A site that mixes exposed hydrophobic side chains with lysines poses a chemical problem: a binder must cover the greasy surface without stranding the charges beside it. The target here is a DUF1858 domain-containing protein from Bacillota, and the binder is an antibody Fv. All structures and changes in binding described here are a computational model's predictions, not observations.

Target sequence: MAKFTPQSLVEDILNNPEAVKVVESLVPGVSKNPMIKMVKKFTLEKLSSLPQANLPKEKLDRLLQELNDKVKD

Starting design: VH: QVQLQQPGAELVKPGASVRLSCKASGYNFTKGFMYWVRQRPGQGLQSIGGIYALIEFTNFNERFKTKATLTVDKSSSIAYLQLNSLTSEDSAVYYCTRLDKAENGIIFGYWGQGTLVTVSA VL: DIQMTQTTSSLSASLGDRVTISCRASQDISNELNWYQQKPDGTVKLLIYYANKLRSGVSSRFSGSGSGTDYSLTIKNLEQEDIATYFCQQTYDELLTFGGGTKLEIK

Backbone model:
């Protein structure tokens, strides 16, 4: 059972310091985007569907794999 | 030119509902948040909540969750605020305003002129 | 929820004066704070964002300062057109909460 899924909320990432480190390593600067707080209740899948998020399916899949590999239960 | 057009006034009876409109033009309506702000007579600005038009996702301030409903008509570029079970305490000016990204922050960059709602027997 | 407090609800000053309007957040908001002017006719205009950044086209007589929980708007060399109510707004979270406002009158 994966800890992070496409149904995980953006805020679930933001509230986990280890998860934030993984995201910053893959998408540098994302935590400094002022709009991130406005979408904190989005699922990662829903965020991926927005073109301006620059998180197409392939990137989302890699992010989820890295999160589940590097962020311990 | 970004424009947000609102009707000037609405007169409504207690207990009724009203749906306020905000017609957006001059930008891609579906790619962002539209927020609503209330101002009662002689009082300050209160953020009600916002809706991201493309996916109709809403952020609500808790105190308005049961009073207000946010919707959009994407094809017409209109945002709607519906207010239910009106009382005299709902008499106020209601603004729509577009959320914008600025350099290091977010702003309400464009404002409608507001709709004065008067709830009167 | 983040509360924004402007303890001074009204302020009276003379033309040419320098005034400071205060705003306090209930928690650290890391400079994510805006200032708005509302004219008597109801028109609302952004003055300052991110605590101290002046909006393009806004007079340099306006400046913002502060950090953490305490923020201020300063207006120097007051002019008649500055008669308005001034609101702070936190942009730290998605609720985008305003302070109660400070009405500026010129005697």
């Amino acid at each position: 059972m994966a800890k992070f899924t496409p149904q995980s909320l953006v805020e679930d990432i933001l509230n986990n310091p280890e998860a934030v480190k993984v995201v910053e390593s893959l998408v540098p600067g994302v935590s400094k985007n002022p709009m991130i707080k406005m979408v904190k209740k989005f699922t990662l899948e829903k965020l991926s569907s927005l073109p301006q998020a620059n998180l197409p399916k392939e990137k989302l899949d890699r992010l989820l794999q890295e999160l589940n590999d590097k962020v311990k239960d | 030119q970004v424009q947000l057009q609102q009707p000037g006034a609405e007169l409504v009876k207690p207990g009724a509902s009203v749906r306020l409109s905000c017609k957006a033009s001059g930008y891609n309506f579906t790619k962002g948040f539209m927020y609503w702000v209330r101002q009662r007579p002689g009082q300050g600005l209160q953020s009600i909540g916002g809706i991201y038009a493309l996916i109709e996702f809403t952020n609500f301030n808790e105190r308005f969750k049961t009073k207000a409903t946010l919707t959009v008509d994407k094809s017409s570029s209109i945002a709607y605020l519906q207010l239910n079970s009106l009382t005299s305490e709902d008499s106020a000016v209601y603004y729509c305003t577009r959320l914008d990204k600025a350099e290091n922050g977010i702003i309400f960059g464009y404002w409608g002129q507001g709709t004065l709602v008067t709830v009167s027997a | 929820d983040i509360q924004m407090t402007q303890t001074t609800s009204s302020l009276s000053a003379s033309l040419g004066d320098r005034v400071t309007i205060s705003c306090r957040a209930s928690q650290d908001i890391s400079n994510e704070l805006n200032w708005y002017q509302q004219k008597p006719d109801g028109t609302v205009k952004l003055l300052i964002y991110y605590a101290n950044k002046l909006r393009s086209g806004v007079s340099s007589r306006f400046s913002g300062s502060g950090s953490g929980t305490d923020y201020s708007l300063t207006i120097k060399n007051l002019e008649q057109e500055d008669i308005a109510t001034y609101f702070c707004q936190q942009t730290y979270d998605e609720l985008l909460t305003f302070g109660g406002g400070t009405k500026l009158e010129i005697k």

Numbering is sequential along each chain. Binder residues are marked VH or VL, and unmarked residues belong to the target.

At the start, VH Phe33, Tyr35, Leu99 and Ile106 gather around the helical Met38, together with VL Glu94 and Leu96. CDR-H3 also covers Pro34 and Met35, while CDR-H2 lies over Phe42 and Leu50. VL Glu32 and Glu94 form salt bridges with Lys37 and Lys40, respectively. Each mutant is made from the working design, the best so far, and compared with it.

## VH 55 and VL 31

With valine in place of VH Ile55 and glycine in place of VL Asn31, predicted affinity rises. In CDR-H2, isoleucine rests against Phe42 and Lys46; valine, one carbon smaller, keeps both contacts and adds Leu50. VL 31, in CDR-L1, has no steady contact before or after. A closer fit by valine is plausible, but neither mutation is tested alone. Both enter the working design.

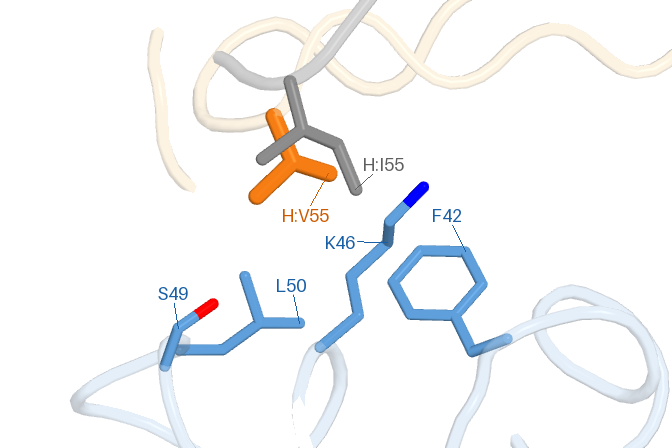
Valine in place of VH Ile55 (old side chain gray, new orange), with the target's Phe42, Lys46, Ser49 and Leu50 in blue. Throughout, dashed lines are the polar contacts of just the one model drawn; the description keeps to bonds found in a majority of the models.

## VH 54

Arginine in place of VH Leu54 leaves predicted affinity about the same. This CDR-H2 leucine only grazes Leu50 and Pro51, whereas arginine packs against Pro51. The added contact brings no evident benefit, and leucine stays.

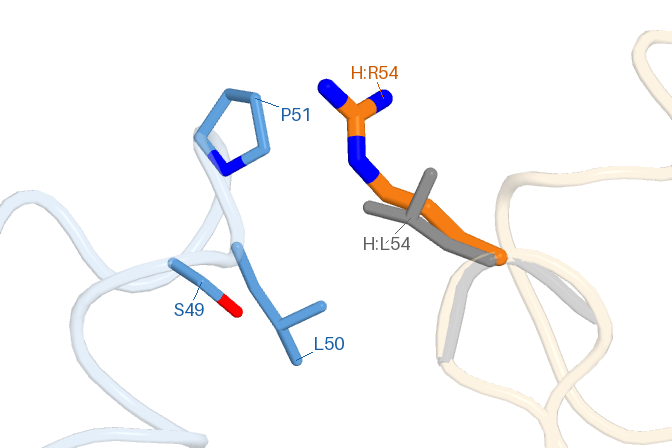
Arginine in place of VH Leu54, near Ser49, Leu50 and Pro51.

## VL 92 and VL 96

A mutant with methionine in place of VL Tyr92 and serine in place of VL Leu96 ranks far worse. In the working design's CDR-L3, the tyrosine brushes Lys37 and the leucine packs against Met38. The mutant cannot be placed reliably on the target, so its contacts are unknown. Small, polar serine may leave Met38 poorly covered, although the two effects cannot be separated. Neither mutation is kept.

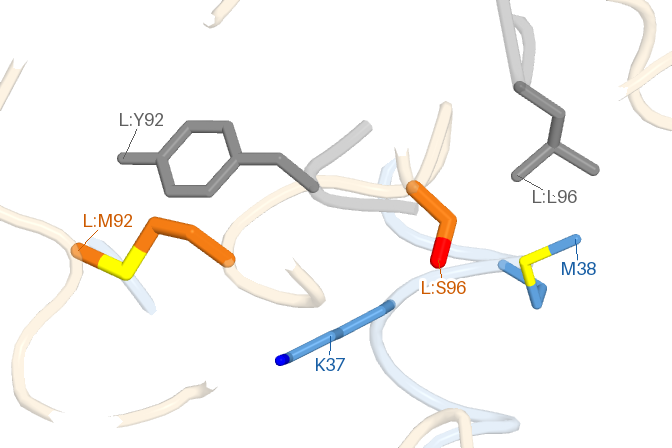
Methionine in place of VL Tyr92 and serine in place of VL Leu96, with Lys37 and Met38.

## VH 52

The modelled interaction gets stronger with histidine in place of VH Tyr52. In CDR-H2, tyrosine lies against Phe42 and Leu50 and hydrogen-bonds to Gln52. Histidine keeps the packing but loses the hydrogen bond. Nearby, VH Phe33 gains contact with Phe42, and VH Phe57 with Lys46. The smaller ring seems to let its neighbors settle closer, which may outweigh the lost bond. Histidine is carried forward.

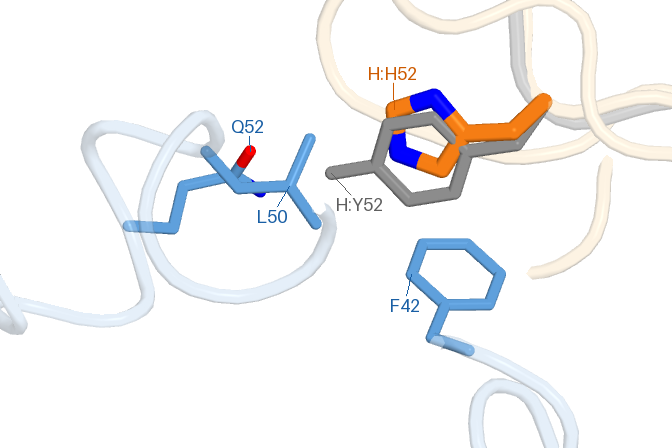
Histidine in place of VH Tyr52, with Phe42, Leu50 and Gln52.

## VL 91 and VL 96

With aspartate in place of VL Thr91 and tyrosine in place of VL Leu96, the design ranks far worse. Beforehand, these CDR-L3 residues skim Lys37 and pack against Met38, respectively; afterward, there is no dependable pose to inspect. Both heavy losses so far remove VL Leu96. We can suspect that serine is too small and tyrosine too bulky beside Met38, but each comes with a second mutation. The working design is unchanged.

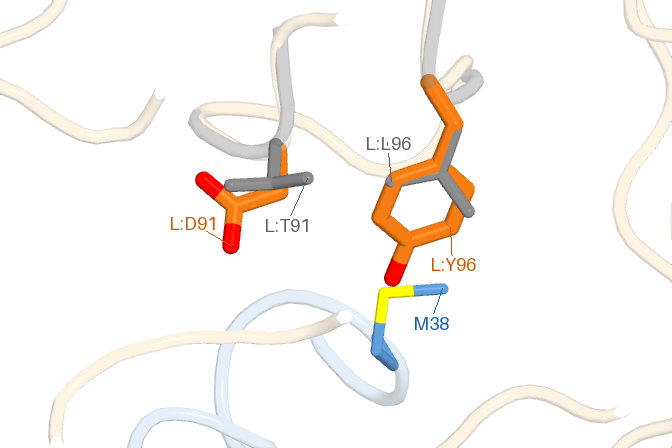
Tyrosine in place of VL Leu96 and aspartate in place of VL Thr91, laid onto the earlier design's pose, with Met38.

## VH 31 and VH 57

Asparagine in place of VH Lys31, together with glutamine in place of VH Phe57, is computed to be favorable. In CDR-H1, lysine makes a backbone hydrogen bond with Gln52, whereas asparagine both hydrogen-bonds to that residue and packs against it.

In CDR-H2, phenylalanine packs against Lys41, Phe42 and Lys46. Glutamine still lies against the last two, and adds hydrogen bonds to Lys46 and the backbone of Lys41. An amide can satisfy polar groups that a phenyl ring only covers, and removing a positive charge may also help near a lysine-rich surface. The pair shares the credit and joins the working design.

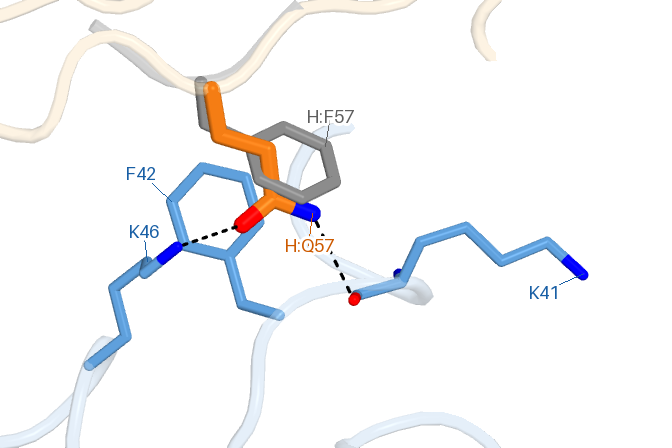
Glutamine in place of VH Phe57, with Lys41, Phe42 and Lys46.

## VH 55

Predicted affinity falls with phenylalanine in place of VH Val55. Valine at this stage contacts Phe42 and Lys46. The ring reaches Leu50 as well, and VH Ile106 picks up Lys37, but VH His52 and Leu54 both lose Leu50. The larger side chain appears to crowd out its neighbors, consistent with the earlier gain when valine replaces isoleucine. Valine is retained.

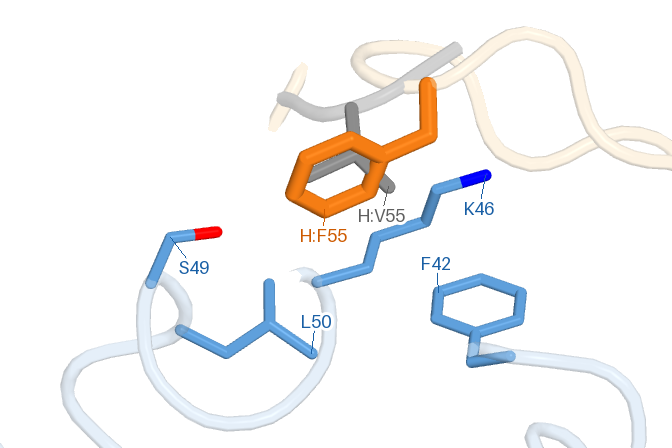
Phenylalanine in place of VH Val55, with Phe42, Lys46, Ser49 and Leu50.

## VH 101

Glutamine in place of VH Lys101 is computed to be neutral. Both side chains pack against Pro34 and Met35 from CDR-H3, suggesting that this contact uses the carbon stem more than the charge. Lysine remains.

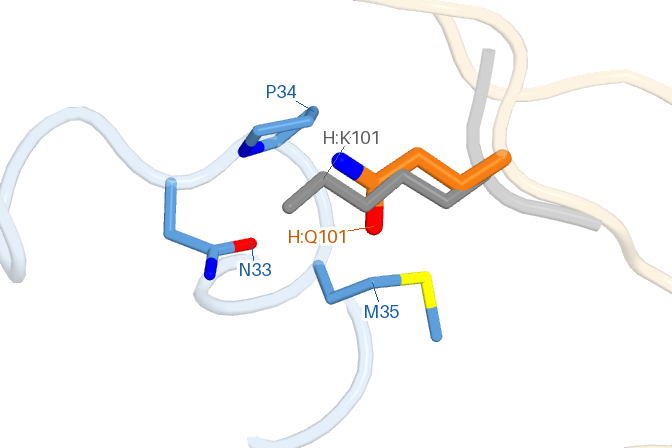
Glutamine in place of VH Lys101, with Asn33, Pro34 and Met35.

## VL 93

With serine in place of VL Asp93, the modelled interaction is essentially unchanged. This CDR-L3 aspartate has no lasting contact, and serine only brushes Lys37. An acid with no steady partner apparently contributes little. The mutation is not adopted.

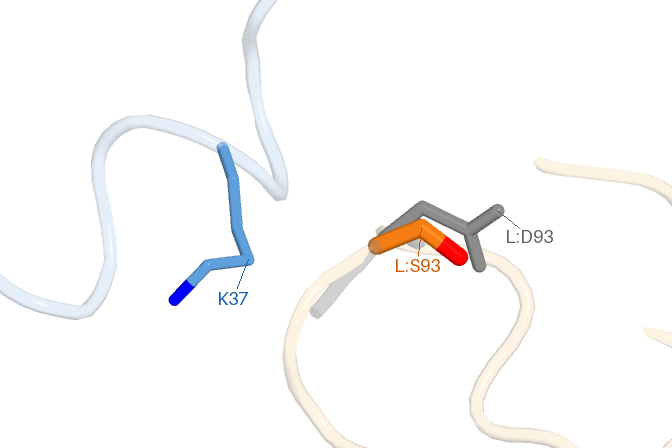
Serine in place of VL Asp93, near Lys37.

## VL 92

Histidine in place of VL Tyr92 ranks about level with the working design, which keeps tyrosine. Either ring makes only glancing contact with Lys37. This tolerance points toward VL Leu96 as the cause of the earlier loss involving VL 92, though methionine itself is never tested alone.

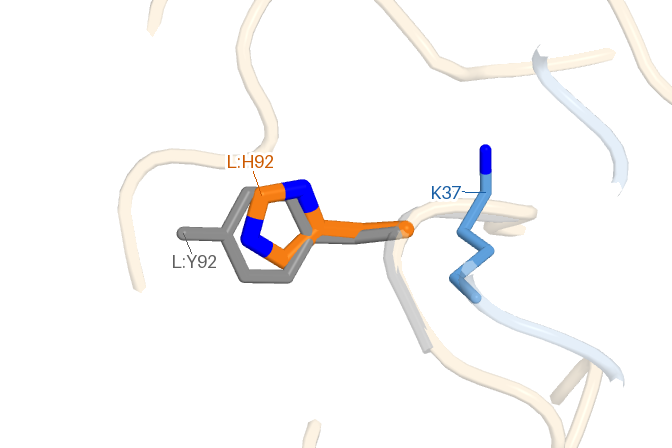
Histidine in place of VL Tyr92, near Lys37.

## VH 54 and VL 55

Predicted affinity holds steady with arginine in place of VH Leu54 and histidine in place of VL Arg55. The leucine by now packs against Leu50; arginine preserves that contact, presumably through its methylene groups, and adds Pro51. VL 55, in CDR-L2, has no stable contact in either form. Neither mutation is retained.

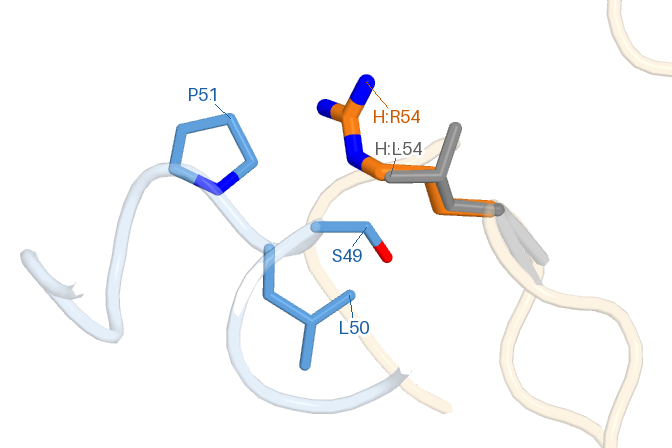
Arginine in place of VH Leu54, with Ser49, Leu50 and Pro51.

## VH 54 and VH 106

Combining arginine in place of VH Leu54 with leucine in place of VH Ile106 makes no clear difference to predicted affinity. Arginine again adds Pro51 to the Leu50 contact. In CDR-H3, leucine keeps isoleucine's contacts with Pro34, Met35 and Met38 and also reaches Lys37. The two isomers probably cover this hydrophobic patch similarly well. The working design stands.

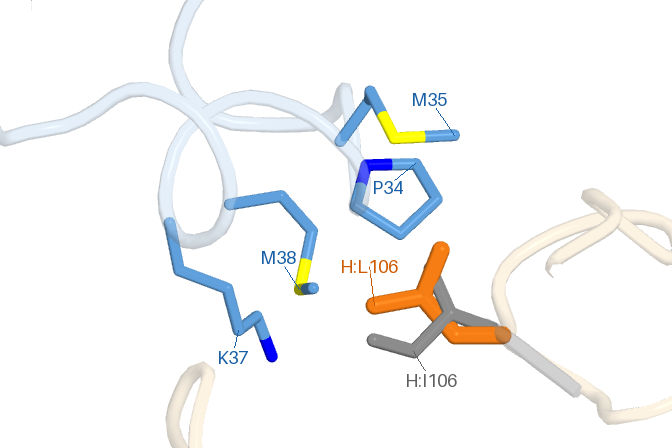
Leucine in place of VH Ile106, with Pro34, Met35, Lys37 and Met38.

## VH 101 and VH 106

Glutamine in place of VH Lys101 plus leucine in place of VH Ile106 ranks about the same. Glutamine keeps Pro34 but this time loses Met35, while leucine matches isoleucine's contacts. Continued cover of Met35 from VH 106 may explain the tolerance. Both mutations are set aside.

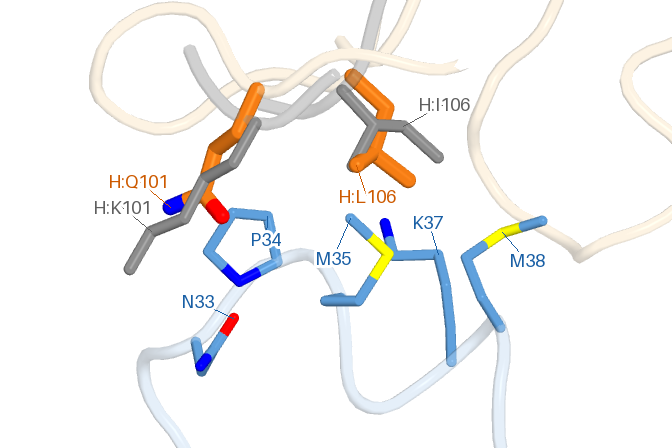
Leucine in place of VH Ile106 and glutamine in place of VH Lys101, with Pro34, Met35 and Met38.

## VL 91

On its own, aspartate in place of VL Thr91 leaves the modelled interaction about as strong as before. Threonine now makes a backbone hydrogen bond with Lys37. Aspartate keeps it and adds a salt bridge, and VH Ile106 also gains contact with Lys37. The cost of desolvating the acid may cancel the benefit, especially as VL Glu32 already pairs with this lysine.

Threonine stays. The result casts further suspicion on tyrosine at VL 96 in the earlier pair, although the working design has changed since then.

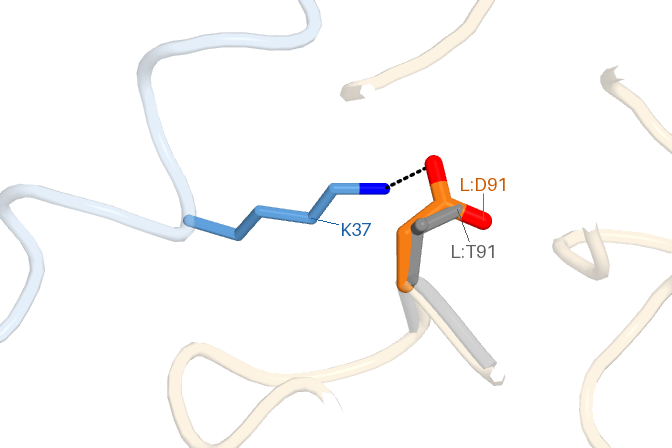
Aspartate in place of VL Thr91, with Lys37.

## VH 54 and VH 102

Arginine in place of VH Leu54 with isoleucine in place of VH Ala102 is computed to be neither favorable nor unfavorable. Arginine once more spans Leu50 and Pro51, where leucine contacts only Leu50. In CDR-H3, alanine's light touch on Pro34 disappears with isoleucine, while VH Phe33 gains Met35. The extra hydrophobic bulk finds no steady partner, and neither mutation is taken forward.

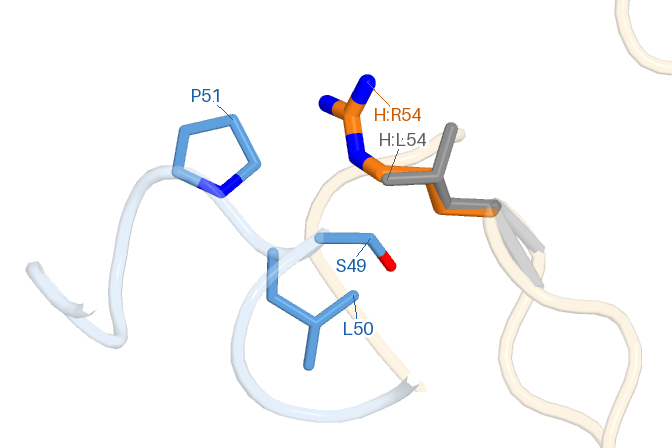
Arginine in place of VH Leu54, beside Ser49, Leu50 and Pro51.

## VH 31

With threonine in place of VH Asn31, predicted affinity shows no real change. Asparagine's packing and hydrogen bond with Gln52 give way to a backbone hydrogen bond, and VH Leu54 loses Leu50. Asparagine is kept, but its particular contacts seem dispensable. The earlier paired gain may therefore owe more to VH Gln57 or to removing the lysine.

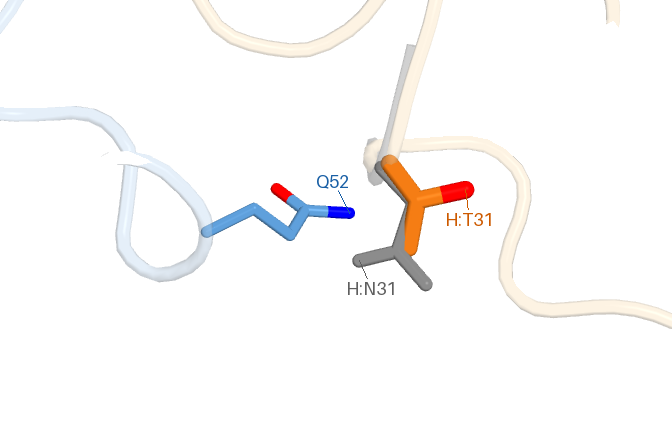
Threonine in place of VH Asn31, with Gln52.

## What this target wants

The best design overall carries VH Asn31, His52, Val55 and Gln57, along with VL Gly31. It ranks far better than the start, and its interface is predicted with moderate confidence.

Final design: VH: QVQLQQPGAELVKPGASVRLSCKASGYNFTNGFMYWVRQRPGQGLQSIGGIHALVEQTNFNERFKTKATLTVDKSSSIAYLQLNSLTSEDSAVYYCTRLDKAENGIIFGYWGQGTLVTVSA VL: DIQMTQTTSSLSASLGDRVTISCRASQDISGELNWYQQKPDGTVKLLIYYANKLRSGVSSRFSGSGSGTDYSLTIKNLEQEDIATYFCQQTYDELLTFGGGTKLEIK

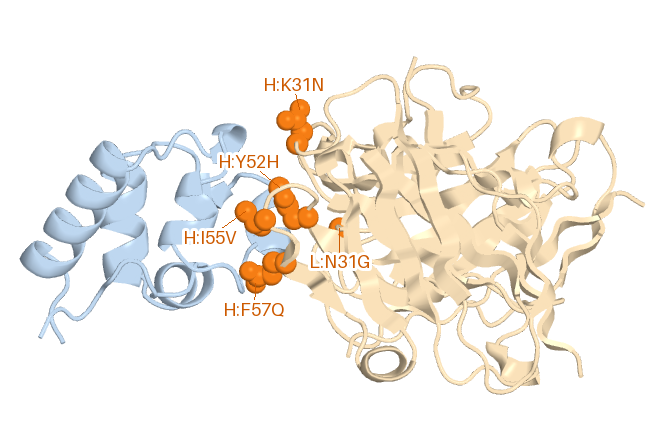
The final complex, with the target pale blue, the binder pale orange and the side chains that differ from the start as orange spheres.

The predictions favor hydrophobic cover of Met35 and Met38, supplied by VH Phe33, Tyr35, Leu99 and Ile106 and by VL Leu96. Leucine also serves at VH 106, but VL Leu96 is best left alone, since both mutants that replace it rank far worse. Around Phe42 and Leu50, compact side chains are preferred: histidine at VH 52 and valine at VH 55.

At the polar rim, the favored design uses glutamine at VH 57 for Lys41 and Lys46, and a small neutral polar residue at VH 31 for Gln52. It also retains VH Asn59's hydrogen bond to the Met38 backbone and the salt bridges from VL Glu32 and Glu94, though no mutant tests these. The predictions argue against bulk at VH 55, and offer no reward for extra contact with Pro51 or a second acid at Lys37.